Researcher: What surface of the target does the binder cover?

Modeller: A patch of helices, strands and loops, rich in arginine and lysine, on a KH domain-containing protein from Candidatus Bathyarchaeota. All structures and outcomes here are computed, with no experimental confirmation.

Researcher: The target sequence is: MVREGFRNLMRSKICTVDLKSGILCPKCEEKVRMGEVSQLDLEVAKALLSLESKYPALQDVYFHKAVEAGDLLVVLVGRNDLPKVLSYGGRLGRELSEKLGKRKVKFIAYDSDKRRLLEELFSPAAILTVNTLWLPDGSTETKVVISRRDARRIPISIKTIKDLAKSLMNISLRVEFEGPPAYKTVRG

The starting minibinder is: GVDFDEIYELLRERGDRAGNNFYDTKEDAREYLENQFELYVEDDGVDDPEEFLEEFLADLKADR

In silico complex, binder last:
């Protein structure tokens, strides 16, 4: 579907008109200056907007923010918008990664609740428990327990998830697995 | 034993269903399997690549 005008354009913290023109209004300039919107956020928002004509489902999507870990780009969108961006299979992520020079893209749902964001980082693996650990040196870690049967469904490495938890949520993450090993073998 | 091309095809299908580009190339799939094998060894202490791949392939087939 192709539409005239700006009625159903992708939305974000930055005005769509500002993204298209490349000229930020005073409110949007302030968001960038205050650190509410990063340069990465601007780059991803512009790239997504440029892809709308090819991927019309983007027209109804709210883009929240982006974070990176190595060559992975994590793009946070509205919870009800996540199925829309995933509807194109791997094509949207591939084109976005090509425009931005990243090799992999993961779309997750934004949530202000850290527990929900952790669940998104591990998706489709289920989180069984989340606990705070107080270490002998007085620091804290957040322990996440994952079902072992889900471990081989996690698309990104545990190291990368730990990096993302630190950058996105300021969490030092410890990951443990519970239940029988998914890889029960003749060695047992 | 295990046919890497079969694993790659199934991973590619998984990525398409999930809406991501994590398995676009065989290099991507190998990197993913390497990360998963590291987890497998850390969790069980068993360093047996063929056994890991056999079980991984079986799980991929079950998840289709």
């Amino acid at each position: 579907m192709v539409r005239e005008g700006f009625r159903n354009l992708m939305r974000s913290k930055i005005c769509t008109v500002d993204l298209k023109s490349g000229i930020l209004c005073p409110k949007c300039e302030e968001k960038v200056r205050m650190g509410e919107v990063s340069q990465l956020d601007l780059e991803v928002a512009k790239a997504l907007l440029s892809l709308e004509s090819k991927y019309p489902a983007l027209q109804d999507v709210y883009f929240h923010k982006a974070v990176e870990a190595g060559d992975l780009l994590v793009v946070l969108v509205g919870r009800n918008d996540l199925p829309k961006v995933l509807s194109y299979g791997g094509r949207l992520g591939r084109e976005l990664s090509e425009k931005l020079g990243k090799r992999k893209v993961k779309f997750i749902a934004y949530d202000s609740d850290k527990r929900r964001l952790l669940e998104e980082l591990f998706s489709p693996a289920a989180i069984l428990t989340v606990n705070t650990l107080w270490l002998p040196d007085g620091s804290t870690e957040t322990k996440v327990v994952i079902s072992r049967r889900d471990a081989r469904r996690i698309p990104i490495s545990i190291k990368t998830i730990k990096d993302l938890a630190k950058s996105l949520m300021n969490i030092s993450l410890r990951v443990e697995f519970e239940g029988p090993p998914a890889y029960k073998t003749v060695r047992g | 034993g295990v046919d890497f091309d079969e694993i790659y095809e199934l991973l590619r299908e998984r990525g398409d269903r999930a809406g991501n580009n994590f398995y676009d190339t065989k290099e991507d799939a190998r990197e993913y399997l390497e990360n998963q094998f590291e987890l497998y060894v850390e969790d069980d202490g068993v360093d047996d690549p063929e056994e890991f791949l056999e079980e991984f392939l079986a799980d991929l087939k079950a998840d289709r």

In the first round, binder Asp28, salt-bridged to target Lys104, goes to Gln, and Asp44, with no steady contact, to Asn. Does this enhance predicted binding?

Modeller: No, it reduces it greatly, and the binder cannot be placed reliably. Losing two negative charges may matter against this basic surface, but neither substitution can be singled out.

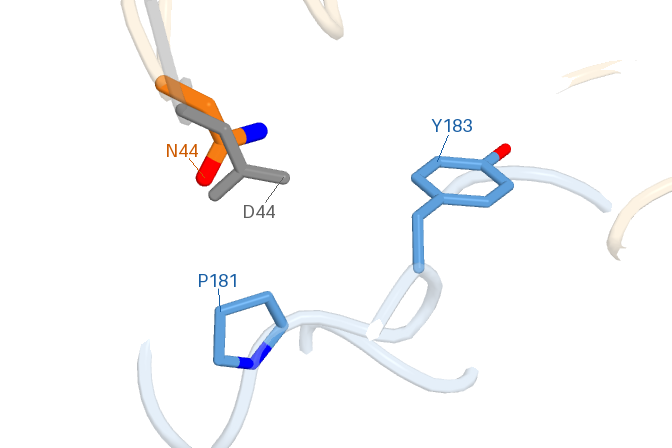
Asp44 to Asn, overlaid on the earlier pose near target Pro181 and Tyr183, with the old side chain gray, the new one orange and target residues blue. Here and below, any dashes link polar atoms that lie close in one sampled model; the discussion ignores those that don't recur across predictions.

Researcher: I need a binder at least as good as the running best. Does Asp28 to Asn alone, at that Lys104 bridge, clear the bar?

Modeller: Yes, it is predicted to surpass it, and is carried forward. Asn28 hydrogen-bonds to target Arg103, and binder Asp16 gains a bond to the target's Gly90 backbone. A short, neutral amide may seat this region better.

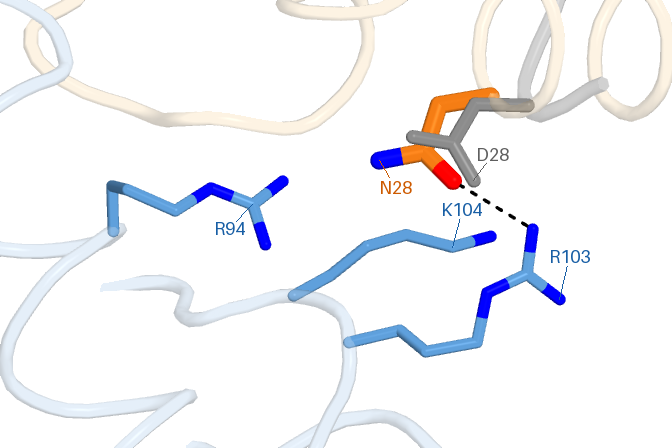
Asp28 to Asn, with target Arg94, Arg103 and Lys104.

Researcher: Binder Leu39 rests on target Phe177, while Asp44 grazes target Pro181, Ala182 and Tyr183. Is Leu39 to Tyr with Asp44 to Trp neutral?

Modeller: No, it is predicted to be detrimental. Tyr39 lies against target Ile158 and bonds to its backbone, and Trp44 meets Pro181. These bulky rings may not make up for the lost Phe177 contact.

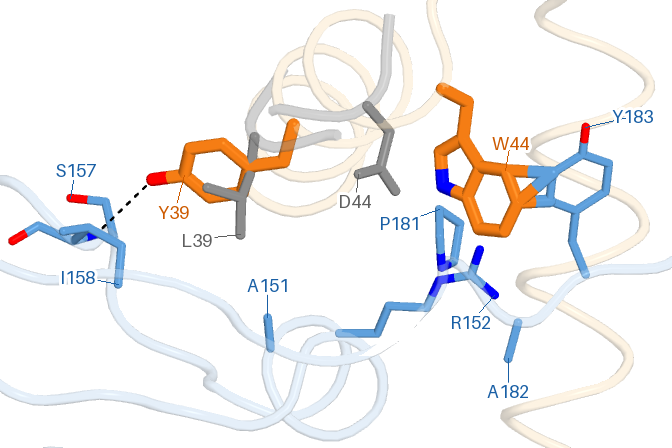
Leu39 to Tyr and Asp44 to Trp, with target residues including Ile158, Pro181 and Tyr183.

Researcher: Binder Asn20, in a loop, only brushes target Gly89, Gly90 and Val105. Is binding preserved, improved or reduced following Asn20 to Ile?

Modeller: Reduced, in the prediction. The binder sits differently, and Ile20 has no steady contact. A side chain that branches near the backbone may disturb the loop's shape.

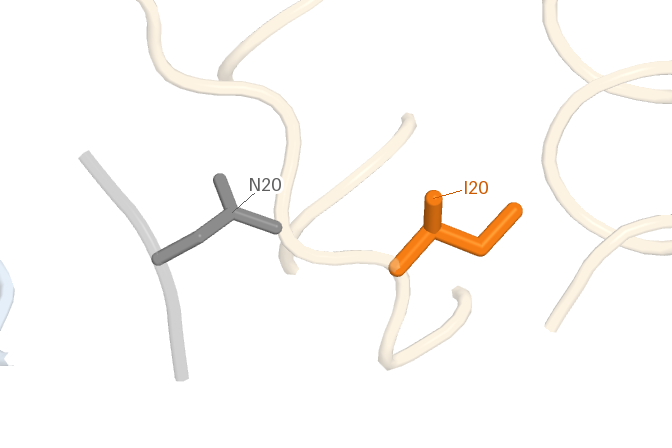
Asn20 to Ile, with the old binder overlaid on the new pose.

Researcher: Binder Asp24 forms a salt bridge with target Arg94, and Gln36 bonds to the target's Ala151 backbone while touching Arg152. Does Asp24 to Gln with Gln36 to Glu enhance binding?

Modeller: No, predicted binding falls sharply, with no dependable pose. Either could be responsible: Gln24 lacks the charge for a salt bridge, and Glu36 cannot donate a hydrogen bond to a backbone carbonyl.

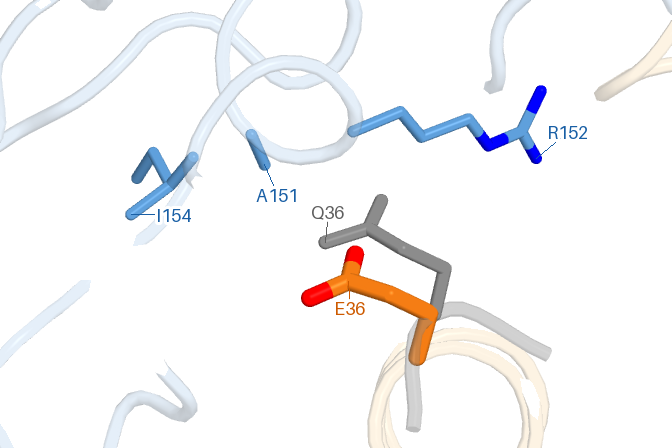
Gln36 to Glu, with target Ala151, Arg152 and Ile154.

Researcher: Binder Tyr32 bonds to the target's Arg152 backbone and lies against Pro155, while Tyr40 contacts target Tyr183. Does Tyr32 to Arg with Tyr40 to Ala at least match the running best?

Modeller: No, it is predicted to fall far short. Both new residues keep those contacts, but binder Asn28 and Glu31 lose links to target Arg103. Removing two rings may loosen the fit, and arginine may be unwelcome on a basic surface.

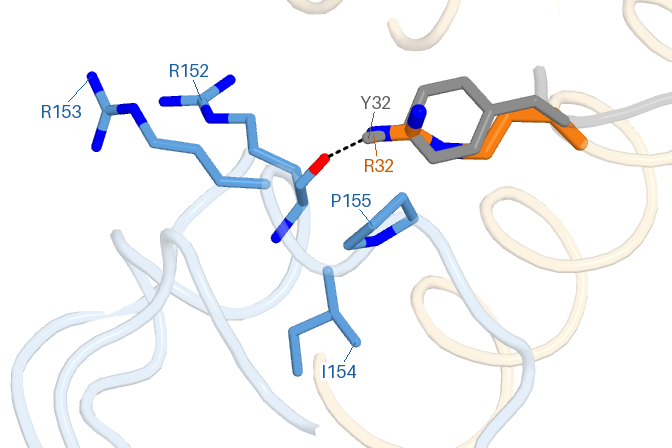
Tyr32 to Arg, with target Arg152, Arg153, Ile154 and Pro155.

Researcher: Binder Phe22 nestles among target Leu72, Lys104, Val105, Lys106, Pro155 and Ile156, and Asp24 pairs with target Arg94. Is Phe22 to Ile with Asp24 to Trp neutral?

Modeller: No, it is highly detrimental in the model, which finds no convincing placement. Giving up a well-surrounded ring and a salt bridge together probably removes too much of the loop's grip.

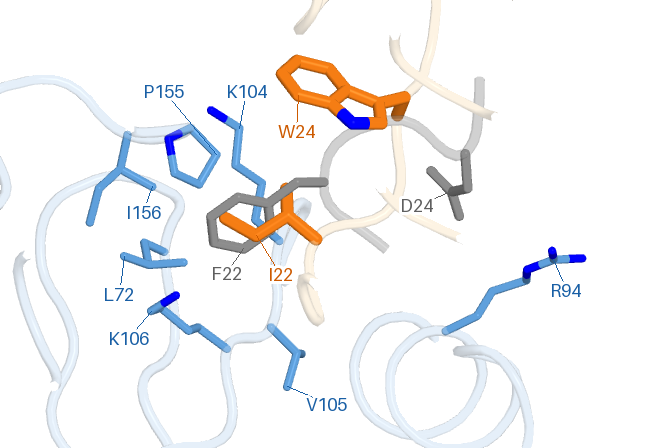
Phe22 to Ile and Asp24 to Trp, with target residues including Arg94, Lys104 and Pro155.

Researcher: Binder Asp43 just reaches target Arg148 and Phe177, and Arg64 has no steady partner. What happens to binding following Asp43 to Ile with Arg64 to Gln?

Modeller: It is predicted to improve, and both are kept. Ile43 settles against Arg148 and Phe177, and binder Gln36 gains a bond to the target's Ile154 backbone. Gln64 still has no partner. Nonpolar packing against the ring and the arginine's carbon chain is a plausible reason, though the two substitutions are not separated.

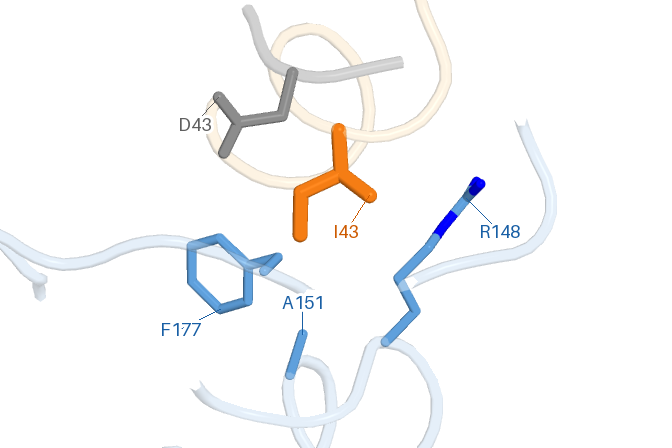
Asp43 to Ile, with target Arg148, Ala151 and Phe177.

Researcher: Binder Asn20 still skims target Gly89, Gly90 and Val105. Does Asn20 to Ile enhance binding in this new running best?

Modeller: No, it greatly reduces predicted binding and leaves the pose uncertain. This again suggests that asparagine supports the loop's shape.

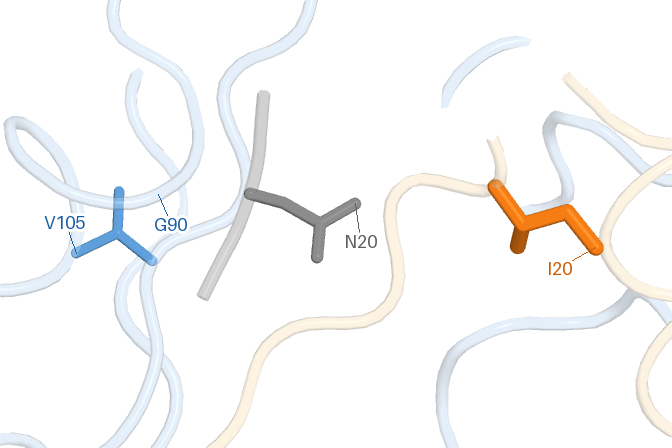
Asn20 to Ile, overlaid on the earlier pose near target Gly90 and Val105.

Researcher: Binder Ala18 lightly touches target Leu86. Is the Ala18 to Ile variant at least as good as the running best?

Modeller: No, it falls short in the prediction. Ile18 gains no contact, and binder Asp16 loses its bond to target Gly90. Extra bulk may shift the end of the first helix.

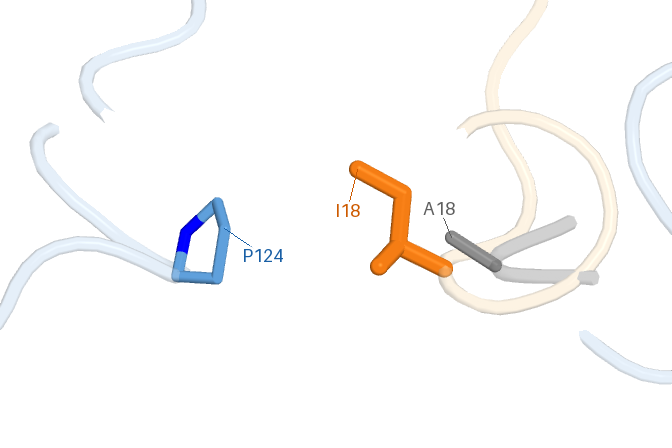
Ala18 to Ile, with target Pro124.

Researcher: Binder Ala58 has no steady target contact. Is Ala58 to Glu neutral?

Modeller: Yes, predicted binding is about the same, and Ala58 stays. Glu58 finds no partner either, which probably explains it.

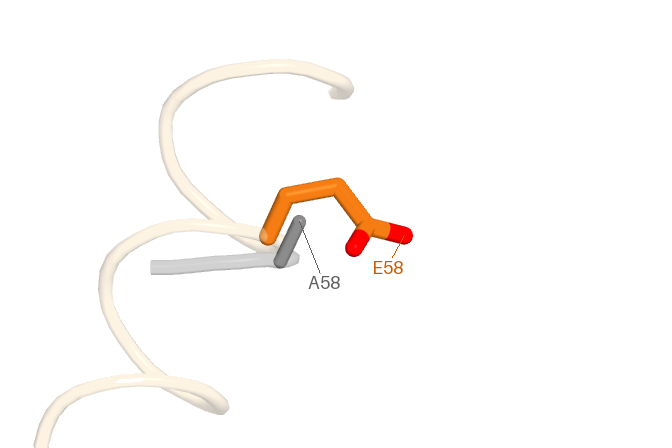
Ala58 to Glu, with no target residue close enough to draw.

Researcher: Binder Asp16 bonds to the target's Gly90 backbone, and Asn28 to its Arg103 backbone while touching Lys104. Is binding preserved, improved or reduced following Asp16 to Glu with Asn28 to Asp?

Modeller: Preserved, as modelled, so the running best stands. Asp28 forms salt bridges with Arg103 and Lys104, but Glu16 loses the backbone bond, and binder Glu27 and Asp63 lose bridges to target Arg103 and Arg153. Gains and losses may cancel.

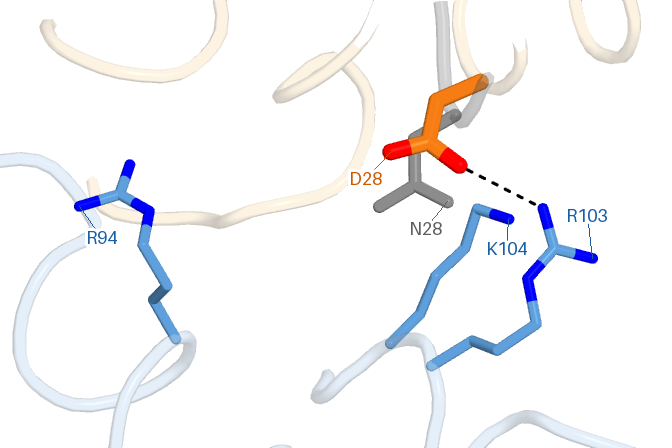
Asn28 to Asp, with target Arg94, Arg103 and Lys104.

Researcher: Binder Phe22 now contacts target Lys104, Lys106 and Pro155, and Tyr32 still holds Pro155 and the target's Arg152 backbone. Does Phe22 to Trp with Tyr32 to Ile enhance binding?

Modeller: No, predicted binding drops steeply. Trp22 additionally reaches target Leu72 and Ile156, but Ile32 loses the hydrogen bond and hardly meets Pro155. Binder Asn21 also loses its bond to the target's Arg103 backbone. A larger ring apparently cannot offset those losses, and may contribute to them.

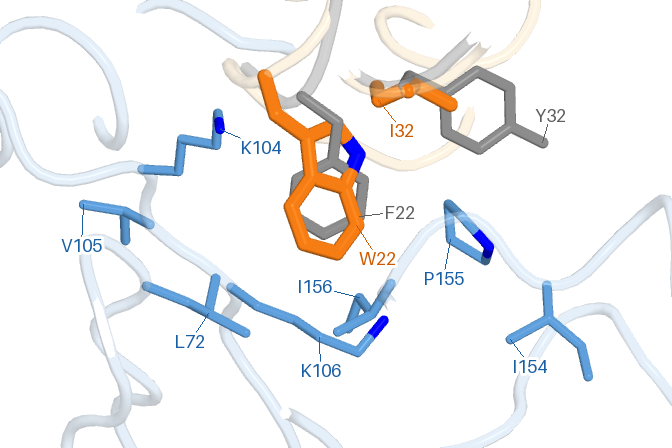
Phe22 to Trp and Tyr32 to Ile, with target residues including Leu72, Lys104 and Pro155.

Researcher: Take binder Tyr32, with those same contacts, to Glu, and Leu39, against target Phe177, to Val. Does that hold up against the running best?

Modeller: No, it is predicted to fall far short. Glu32 loses the backbone bond and only grazes Pro155, while Val39 has no steady contact. Both seem too short to do their predecessors' jobs, and glutamate lacks tyrosine's hydrogen-bond donor.

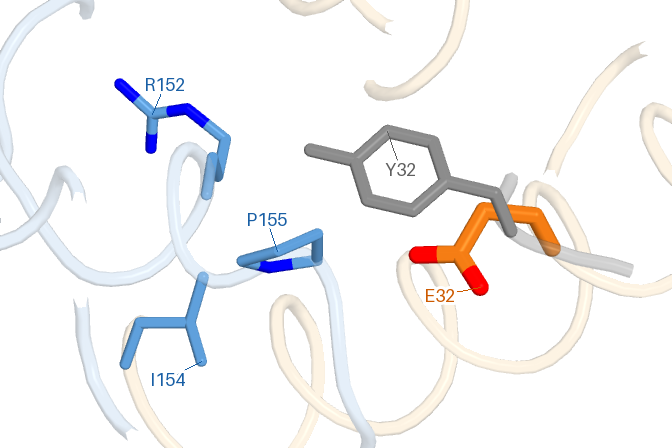
Tyr32 to Glu, with target Arg152, Ile154 and Pro155.

Researcher: Binder Gly19 brushes target Leu86, Gly89 and Gly90, and Glu31 forms salt bridges with target Arg103 and Lys104. Is Gly19 to Leu with Glu31 to Asp neutral?

Modeller: No, it is predicted to be very detrimental. The binder shifts, putting Leu19 against target Pro124 and Pro155. Asp31 keeps only the Lys104 bridge, and binder Asn21 loses its packing against target Gly93 and Arg94. The loop may need glycine's small size or flexibility.

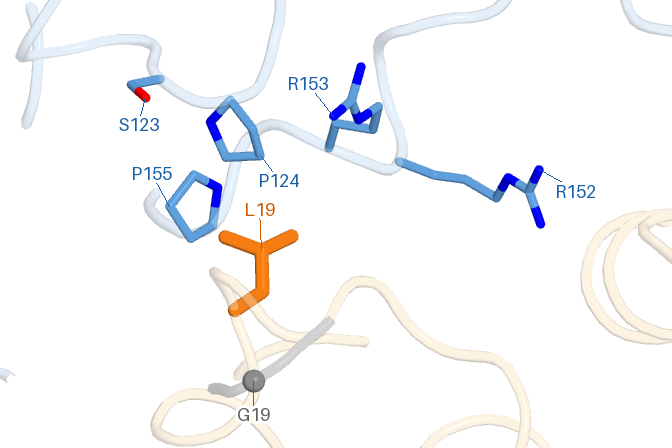
Gly19 to Leu, with the old binder overlaid on the new pose near target residues including Pro124 and Pro155.

Researcher: Now the same Gly19 goes to Val, and binder Glu55, salt-bridged to target Arg152, to Trp. Is binding preserved, improved or reduced?

Modeller: Greatly reduced, by prediction. Val19 meets target Lys106 and Pro155, and Trp55 trades the bridge for target Ala182 and Tyr183. Binder Asn21 loses contacts with target Arg94 and Ser97. Both Gly19 variants disturb Asn21, which suggests a displaced loop, though each carries a second substitution.

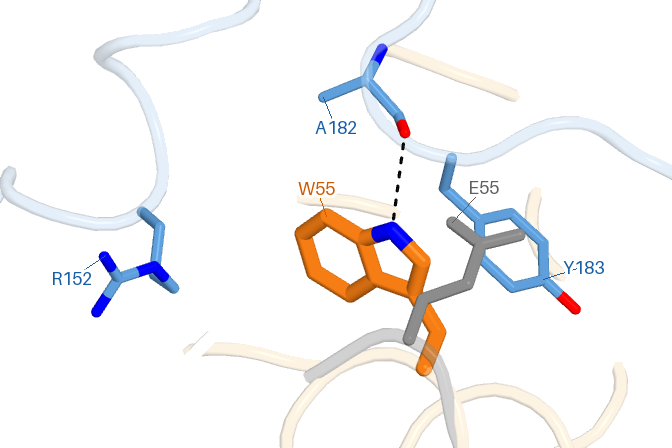
Glu55 to Trp, with target Arg152, Ala182 and Tyr183.

Researcher: Back at binder Asn20, lightly touching target Gly89, Gly90 and Val105, does Asn20 to Val enhance binding?

Modeller: No, it reduces predicted binding. Val20 makes only glancing contact with target Arg94, Val105 and Lys106. Like isoleucine, valine may resist a backbone turn that asparagine adopts easily.

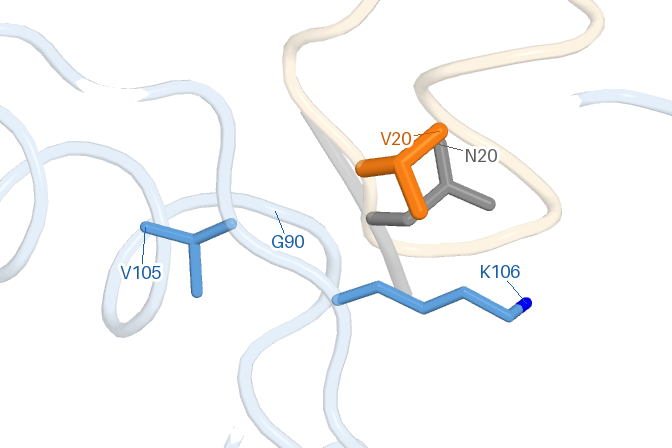
Asn20 to Val, with target Gly90, Val105 and Lys106.

Researcher: Binder Arg30 has no steady contact, and Phe56 now scarcely reaches target Arg152. Does Arg30 to Glu with Phe56 to Met clear the bar set by the running best?

Modeller: Yes, it is predicted to surpass it, and both are kept. Met56 lies against Arg152, while Glu30 has no steady partner. Flexible methionine may fit the arginine better, and the charge reversal may suit the basic target from a distance. Either could contribute.

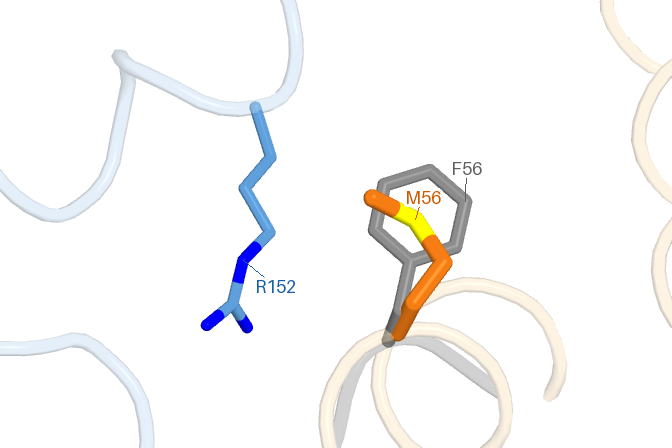
Phe56 to Met, with target Arg152.

Researcher: Which design is best overall?

Modeller: The one combining Asp28 to Asn, Arg30 to Glu, Asp43 to Ile, Phe56 to Met and Arg64 to Gln. It is predicted to bind far better than the start, with a confidently modelled interface. Its sequence is: GVDFDEIYELLRERGDRAGNNFYDTKENAEEYLENQFELYVEIDGVDDPEEFLEEMLADLKADQ

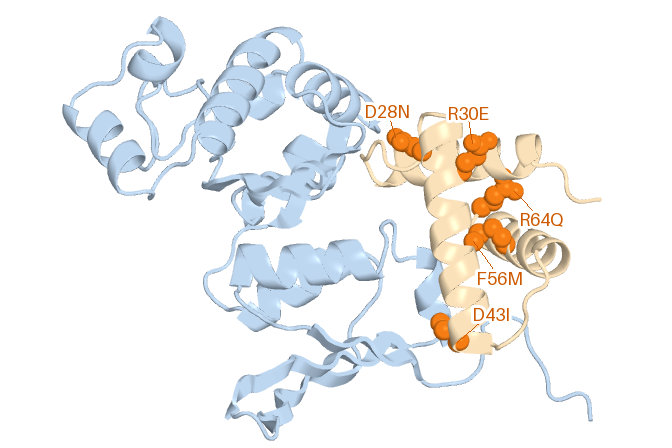
The final complex, with the target pale blue, the binder pale orange and side chains that differ from the start as orange spheres.

Researcher: What does this target want from a binder?

Modeller: The predictions favor keeping the binder loop intact, with Gly19 and Asn20 probably setting its shape, the Asn21 amide bonding to target Ser97 and nearby backbone, and the Phe22 ring against target Lys104, Lys106 and Pro155. They favor neutral hydrogen-bonding side chains at binder Asn28, Tyr32 and Gln36 to meet exposed target backbone. Nonpolar Leu39 and Ile43 suit target Phe177, and Met56 suits target Arg152. Binder Asp24, Glu31, Glu55 and Asp63 supply acids for the basic surface, although negative charge does not help everywhere.

They disfavor branched nonpolar residues at binder positions 18 and 20. On the less certain evidence of paired substitutions, they also disfavor replacing Gly19, Phe22, Asp24 or Tyr32, or adding large rings at the expense of existing contacts.